# Substitutions in a nanobody against a bacterial DUF433 domain-containing protein

Target, a bacterial DUF433 domain-containing protein: MNWKAHIYSNPKILLGKPVIQGTRISVEFVLGLFSEGWTQQQILENYPTLNAKSIQAVFAFAAE

Starting nanobody, numbered sequentially along the chain: EVQLVESGGGLVQAGGSLRLSCAASGFTFILHVLDWYRQAPGKQRVVVASIDGLGFTAYSNSVKGRFTISRDNAKNTVYLQMNSLKPEDTAVYYCAAGHFEDDDDDNIYWGQGTQVTVSS

Modelled complex:
């Protein structure tokens, strides 16, 4: 899984934290939702810009 | 109508503290990343602190450990607690809001700014 197609950093967005392309939604934010007990389905329902590829990229980024 | 209204700026001695507030209206506050920017005389406007919808924060190296950003979603207000102030913190401070599903700089909402002056 090549997360670099989905995740980038911009110093103007969250001071350069890694975010999902096209958004201000950080890797940390998505992992935070999981840690609070959210499922992937709940995340995708509440954050319509995200998709299964976005979630996969978050985990690929975190595993590296 | 979208509004971001900063307050709490002023003149303070080096080593002192100020708390800035930014009251927001006209948009869905909880769906936005909130930032504080500052612009020193003759310099570009730069971001110094940011807070997301779960309360995760980030700070520039120049303010880390001295400034604390927080948000009160019930009051649609973001704050900047500024401690251990230095003359180099002198700037106009701006509140800004960007929707979490949009990274376009043209869609950022801006306040009018509040002056902070730190005397030695």
């Amino acid at each position: 899984m090549n997360w670099k197609a989905h995740i980038y950093s911009n110093p103007k967005i969250l001071l350069g934290k890694p975010v999902i392309q096209g958004t201000r939604i950080s890797v940390e934010f998505v992992l935070g939702l999981f840690s609070e007990g959210w499922t992937q389905q709940q995340i995708l329902e509440n954050y319509p810009t995200l998709n299964a590829k976005s979630i996969q990229a978050v985990f690929a980024f975190a595993a590296e | 109508e979208v509004q971001l209204v900063e307050s709490g700026g002023g003149l303070v001695q080096a080593g002192g503290s100020l708390r800035l507030s930014c009251a927001a209206s006209g948009f869905t506050f909880i769906l936005h990343v909130l930032d504080w920017y500052r612009q020193a005389p003759g310099k570009q406007r730069v971001v110094v602190a940011s807070i997301d919808g779960l309360g995760f924060t980030a700070y520039s190296n120049s303010v880390k450990g001295r400034f604390t950003i927080s948000r009160d979603n019930a009051k649609n207000t973001v704050y900047l607690q500024m401690n251990s102030l230095k003359p180099e913190d002198t700037a106009v401070y701006y509140c800004a809001a960007g929707h979490f599903e949009d990274d376009d700089d043209d869609n950022i909402y801006w306040g009018q700014g509040t002056q902070v002056t730190v005397s030695s």

All structures and effects on binding are a computational model's plausible guesses, and none has been measured.

## T57A, E101L and D102S

The predicted effect of the nanobody substitutions T57A, E101L and D102S is negative, so the starting design remains the current lead. In CDR3, E101 lies against target Y47, P48 and T49 and hydrogen-bonds to T49, whereas leucine keeps only the packing against T49. This loss is the likeliest cause, since binder positions 57 and 102 retain their backbone hydrogen bonds to target K17 and R24, respectively.

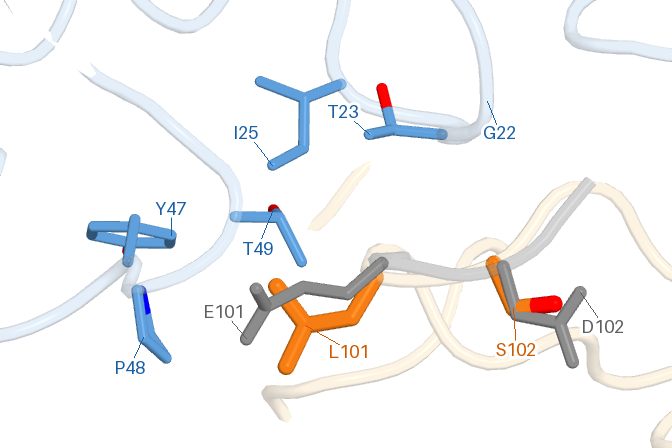
E101L and D102S near target Y47, P48 and T49, with old side chains gray, new ones orange and target residues blue. Throughout, dashed lines are the polar contacts of just the one model drawn; the discussion ignores those that don't recur across predictions.

## L54F, Y59F and D102P

The L54F, Y59F, D102P mutant is expected to be a much weaker binder, and it cannot be placed reliably on the target. In the current lead, L54 of CDR2 rests on target helix residues F29, G32 and L33, while Y59 only grazes target L15. Phenylalanine may crowd the helix, or proline may distort the backbone that bonds to target R24.

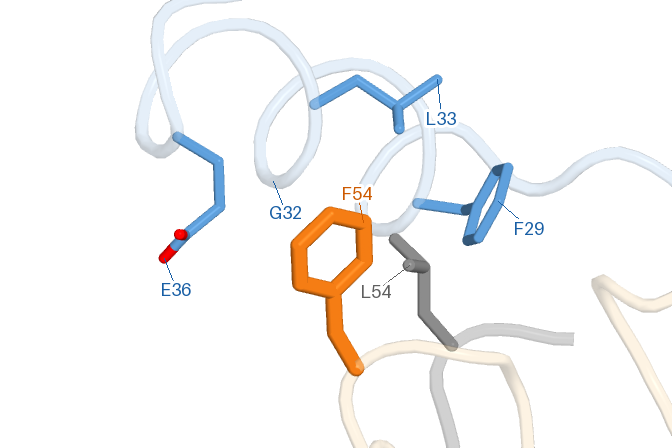
L54F beside target F29, G32 and L33.

## D52G and F56Y

Together, D52G and F56Y are strongly disfavored by the calculation, with no dependable binding geometry. In CDR2, F56 normally covers target E28, F29 and G32, and D52 makes only marginal contact. The added hydroxyl may fit poorly, or glycine may loosen the loop.

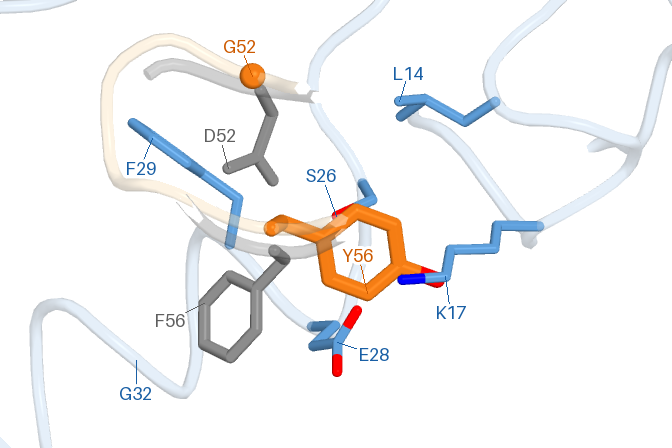
F56Y and D52G, laid onto the earlier design's pose, near target E28, F29 and G32.

## G53V, Y59L and G98R

G53V, Y59L and G98R have a large negative predicted effect and leave the binding mode uncertain. The original residues only brush target F29, L15 and R24, respectively. Replacing glycines may strain the loops, and the new arginine could repel target R24.

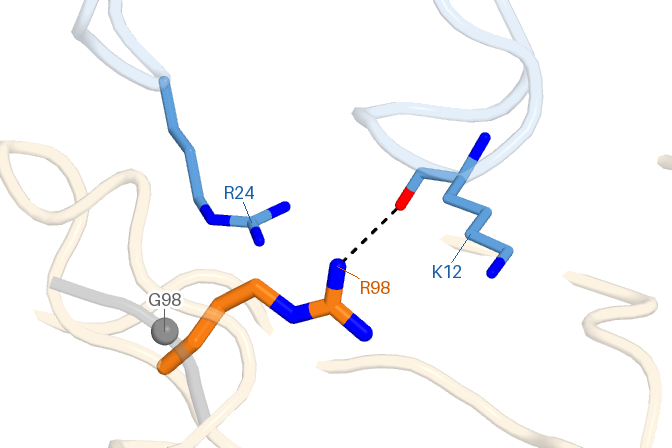
G98R near target K12 and R24.

## V33I, F56H and D102E

Weaker binding is predicted for V33I with F56H and D102E. Binder positions 33, in CDR1, and 102 keep their contacts, but the more polar H56 retains only target E28, giving up F29 and G32. Target R24 also loses its packing with binder I108 while gaining a bond to the D104 backbone. The reduced packing may explain the decline.

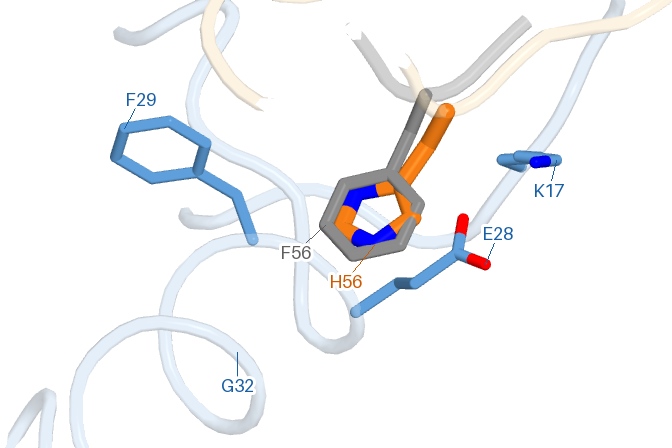
F56H beside target E28, F29 and G32.

## G53A and L54D

The calculation disfavors the pair G53A and L54D. A53, like the glycine, scarcely reaches target F29. D54 loses leucine's contacts with target G32 and L33 and brings a negative charge near target E36, while binder F56 also slips off G32. This face of the helix probably prefers a nonpolar partner.

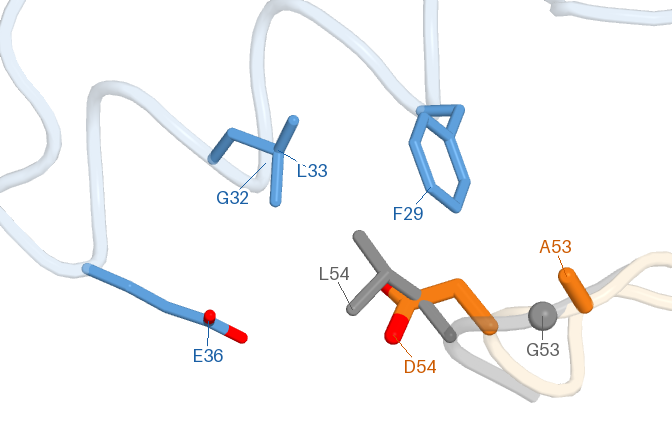
L54D and G53A near target F29, L33 and E36.

## G98Q and H99D

With G98Q and H99D, the nanobody is expected to bind far more weakly, and no reliable complex emerges. In the current lead, this stretch of CDR3 runs past target R24 and bonds to it through the H99 backbone. An aspartate might seem a natural partner for arginine, but preserving the loop's shape may matter more.

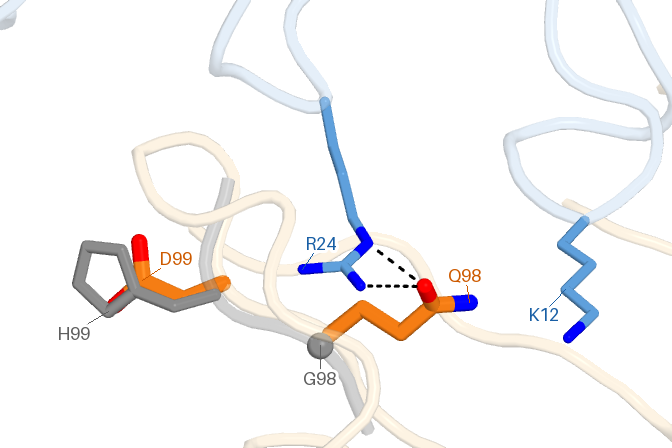
G98Q and H99D near target K12 and R24.

## T57A, H99S and D102T

The predicted effect of T57A, H99S and D102T is positive, and this mutant becomes the current lead. A57 and T102 keep their backbone bonds, while S99 loses the one to target R24. Elsewhere, binder L31 gains contact with target Y47, F100 reaches target F29, and the D104 backbone bonds to target R24, although E101 loses its hydrogen bonds to target T49. The loops seem to settle differently, and no single substitution can be credited.

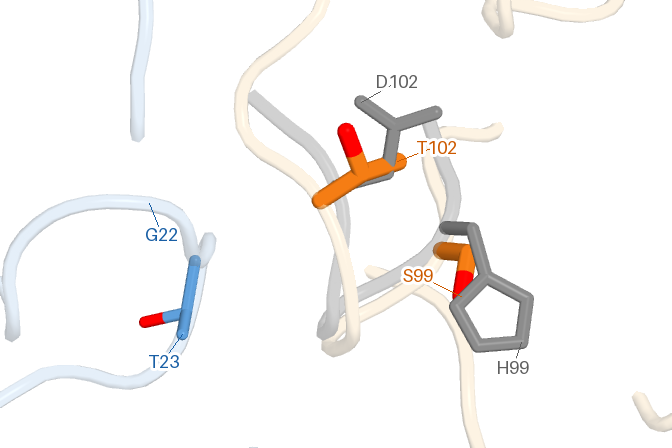
D102T and H99S with target G22 and T23.

## G53A and D105E

The G53A, D105E mutant is expected to be a stronger binder, so both substitutions are carried forward. Alanine now presses against target F29. In CDR3, D105 had only slight contact with target K12 in the preceding lead, whereas the longer glutamate forms a salt bridge with it. Either gain could account for the improvement, which comes despite binder V33 losing contact with target R24.

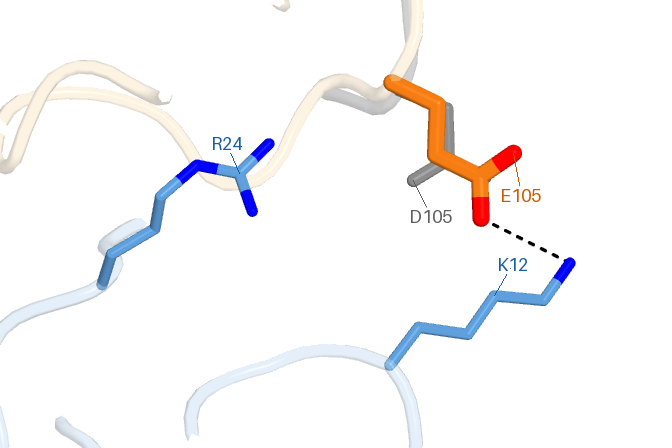
D105E near target K12 and R24.

## F56N and F100E

Combining F56N with F100E has a negative predicted effect. In CDR3, F100 packs against target R24, I25, F29 and Y47. Glutamate preserves the backbone bond to R24 but loses all of this packing, as might be expected of a charge on a largely hydrophobic patch. N56 also gives up contact with target G32.

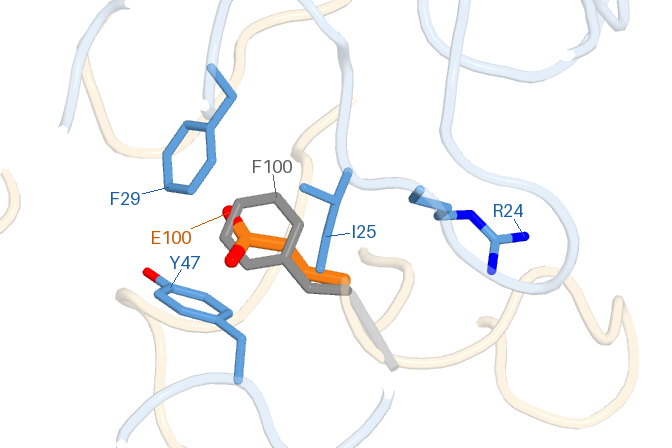
F100E among target R24, I25, F29 and Y47.

## S50T, F56L and E101D

The mutant carrying S50T, F56L and E101D is heavily disfavored by the calculation. In CDR2, T50 touches target L15 as well as L14, but L56 loses target G32. D101 stays against target T49. Binder A57 loses its bond to target K17 and I108 leaves target R24, although S99 regains its bond there. These scattered shifts do not clearly explain so large a decline.

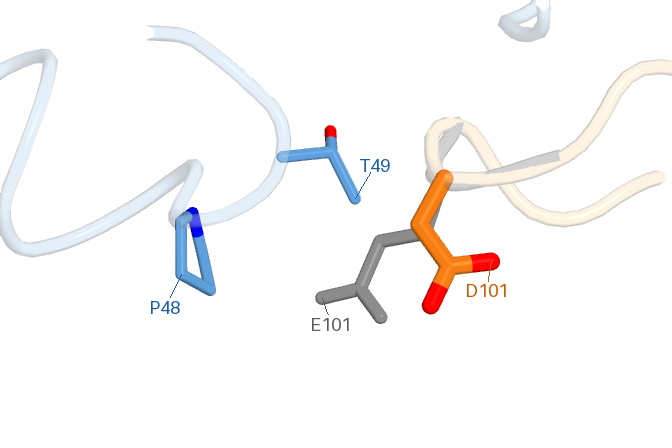
E101D beside target P48 and T49.

## T102N, D103E and I108L

T102N, D103E and I108L, all in CDR3, are predicted to weaken binding. N102 keeps its backbone bond, and E103 still engages target Y8, G22 and T23. However, the longer acid loses the side-chain hydrogen bond to the G22 backbone, even as its own backbone gains one to target R24. L108 largely withdraws from that arginine, so either loss could contribute.

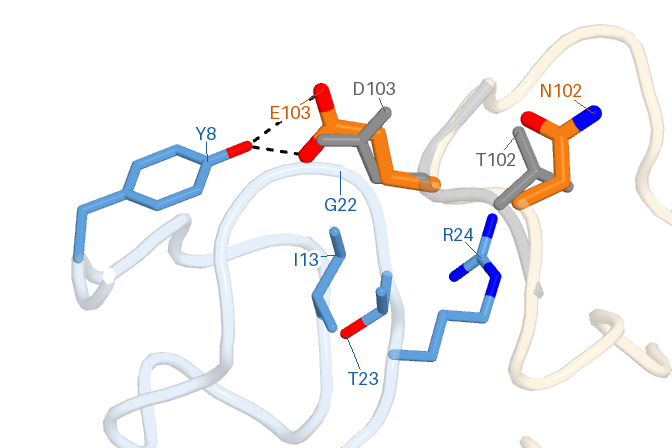
D103E and T102N near target Y8, G22, T23 and R24.

## V33Y, D103Q and D104Y

A much weaker binder is expected from V33Y, D103Q and D104Y, and its position on the target is unresolved. Tyrosine may be too large where V33 meets target L14, and glutamine may disrupt the bonds from D103 to target Y8 and G22. D104Y could also disturb the backbone that binds target R24.

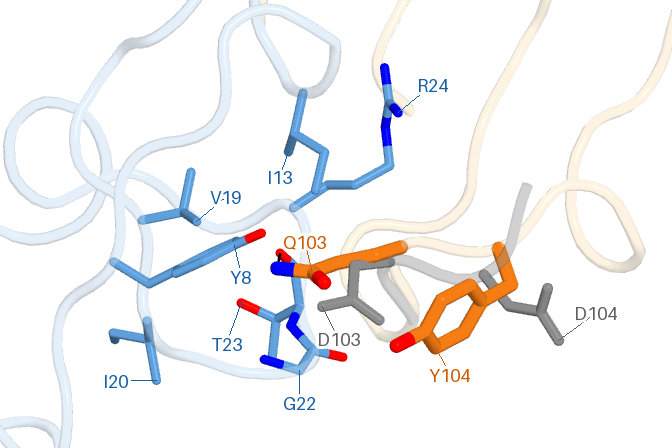
D103Q and D104Y near target Y8, G22 and R24.

## F56N, F100L and E101F

The calculation favors F56N, F100L and E101F, making this mutant the current lead. L100 preserves the contacts with target R24, I25, F29 and Y47. F101 spreads across target Y47, P48 and T49, where glutamate had reached only T49, and aromatic rings generally pack well on tyrosine and proline. S99 also regains its bond to target R24. Because F56N, again touching only target E28, also accompanied F100E, the contrast between these mutants points to positions 100 and 101.

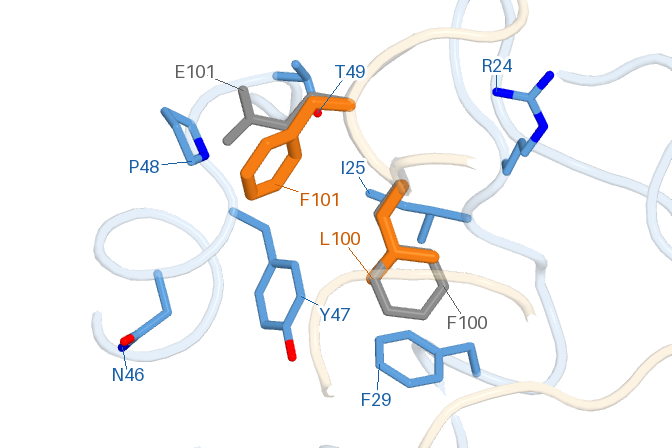
F100L and E101F against target I25, F29, Y47, P48 and T49.

## A53W, T102Q and D103H

For A53W, T102Q and D103H, the predicted effect is strongly negative, with no trustworthy arrangement of the complex. Tryptophan may not fit beside target F29, and histidine is unlikely to reproduce the bonding geometry of D103 at target Y8 and G22.

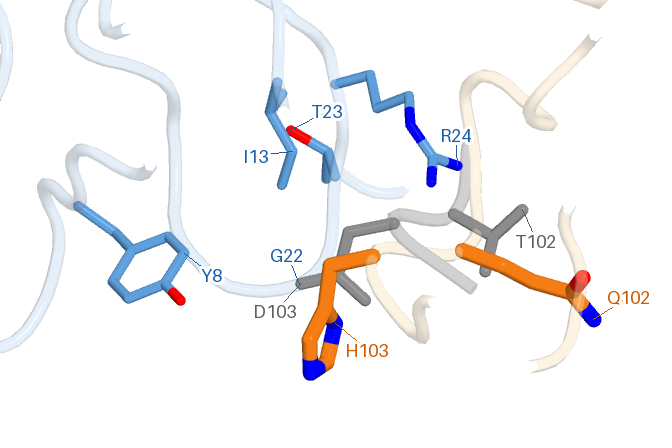
D103H and T102Q near target Y8, G22 and R24.

## D52G, L54I and D103G

Binding is expected to be far weaker with D52G, L54I and D103G, and the mutant finds no convincing placement. The glycines remove side chains that contact target F29 (from D52) and target Y8, G22 and T23 (from D103), and may make both loops more flexible. Isoleucine's different branching could also fit the target helix less well.

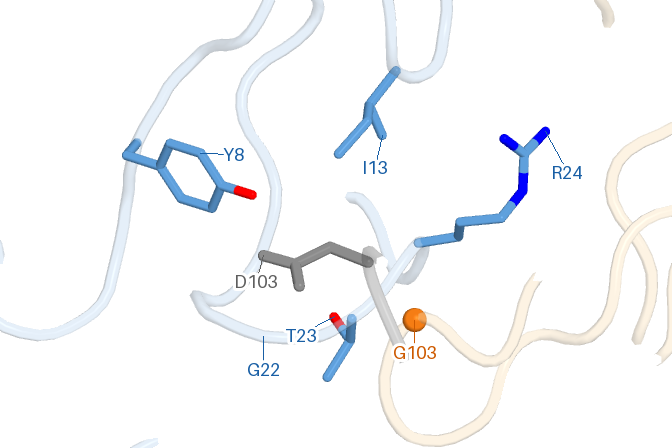
D103G near target Y8, G22 and T23.

## The design with G53A, F56N, T57A, H99S, F100L, E101F, D102T and D105E

The best design overall, predicted to bind much more strongly than the starting nanobody, is: EVQLVESGGGLVQAGGSLRLSCAASGFTFILHVLDWYRQAPGKQRVVVASIDALGNAAYSNSVKGRFTISRDNAKNTVYLQMNSLKPEDTAVYYCAAGSLFTDDEDNIYWGQGTQVTVSS

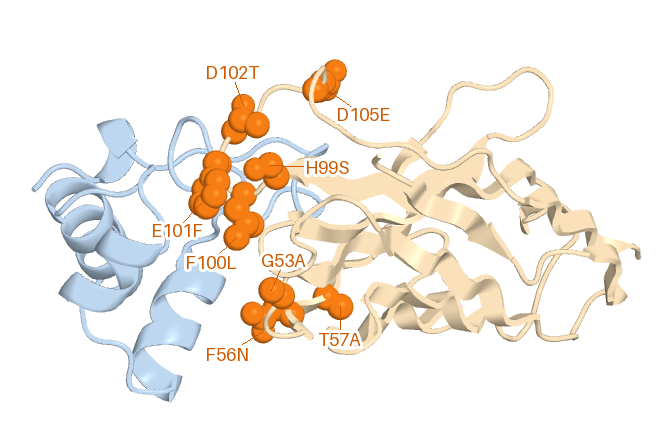
The whole final complex, with the target pale blue, the binder pale orange and side chains that differ from the start as orange spheres.

The predictions favor a CDR3 whose backbone hydrogen-bonds to target R24 and G22, supported by nonpolar side chains: leucine or phenylalanine at 100 for target I25, F29 and Y47, and phenylalanine at 101 for target Y47, P48 and T49. Glutamate at 105 reaches target K12, and aspartate at 103 suits target Y8 and G22. Every mutant replacing D103 is disfavored, although each carries other substitutions too.

Outside CDR3, the favored designs keep L54 on the target helix, a small residue at 53, and the compact V33, V47, S50 and A58 around target L14 and L15. Position 56 need not be aromatic. With the caution that no substitution is tested alone, the predictions argue against acidic residues at binder positions 54 and 100, bulky ones at 33, 53 and 98, proline at 102, and glycine at 52 or 103.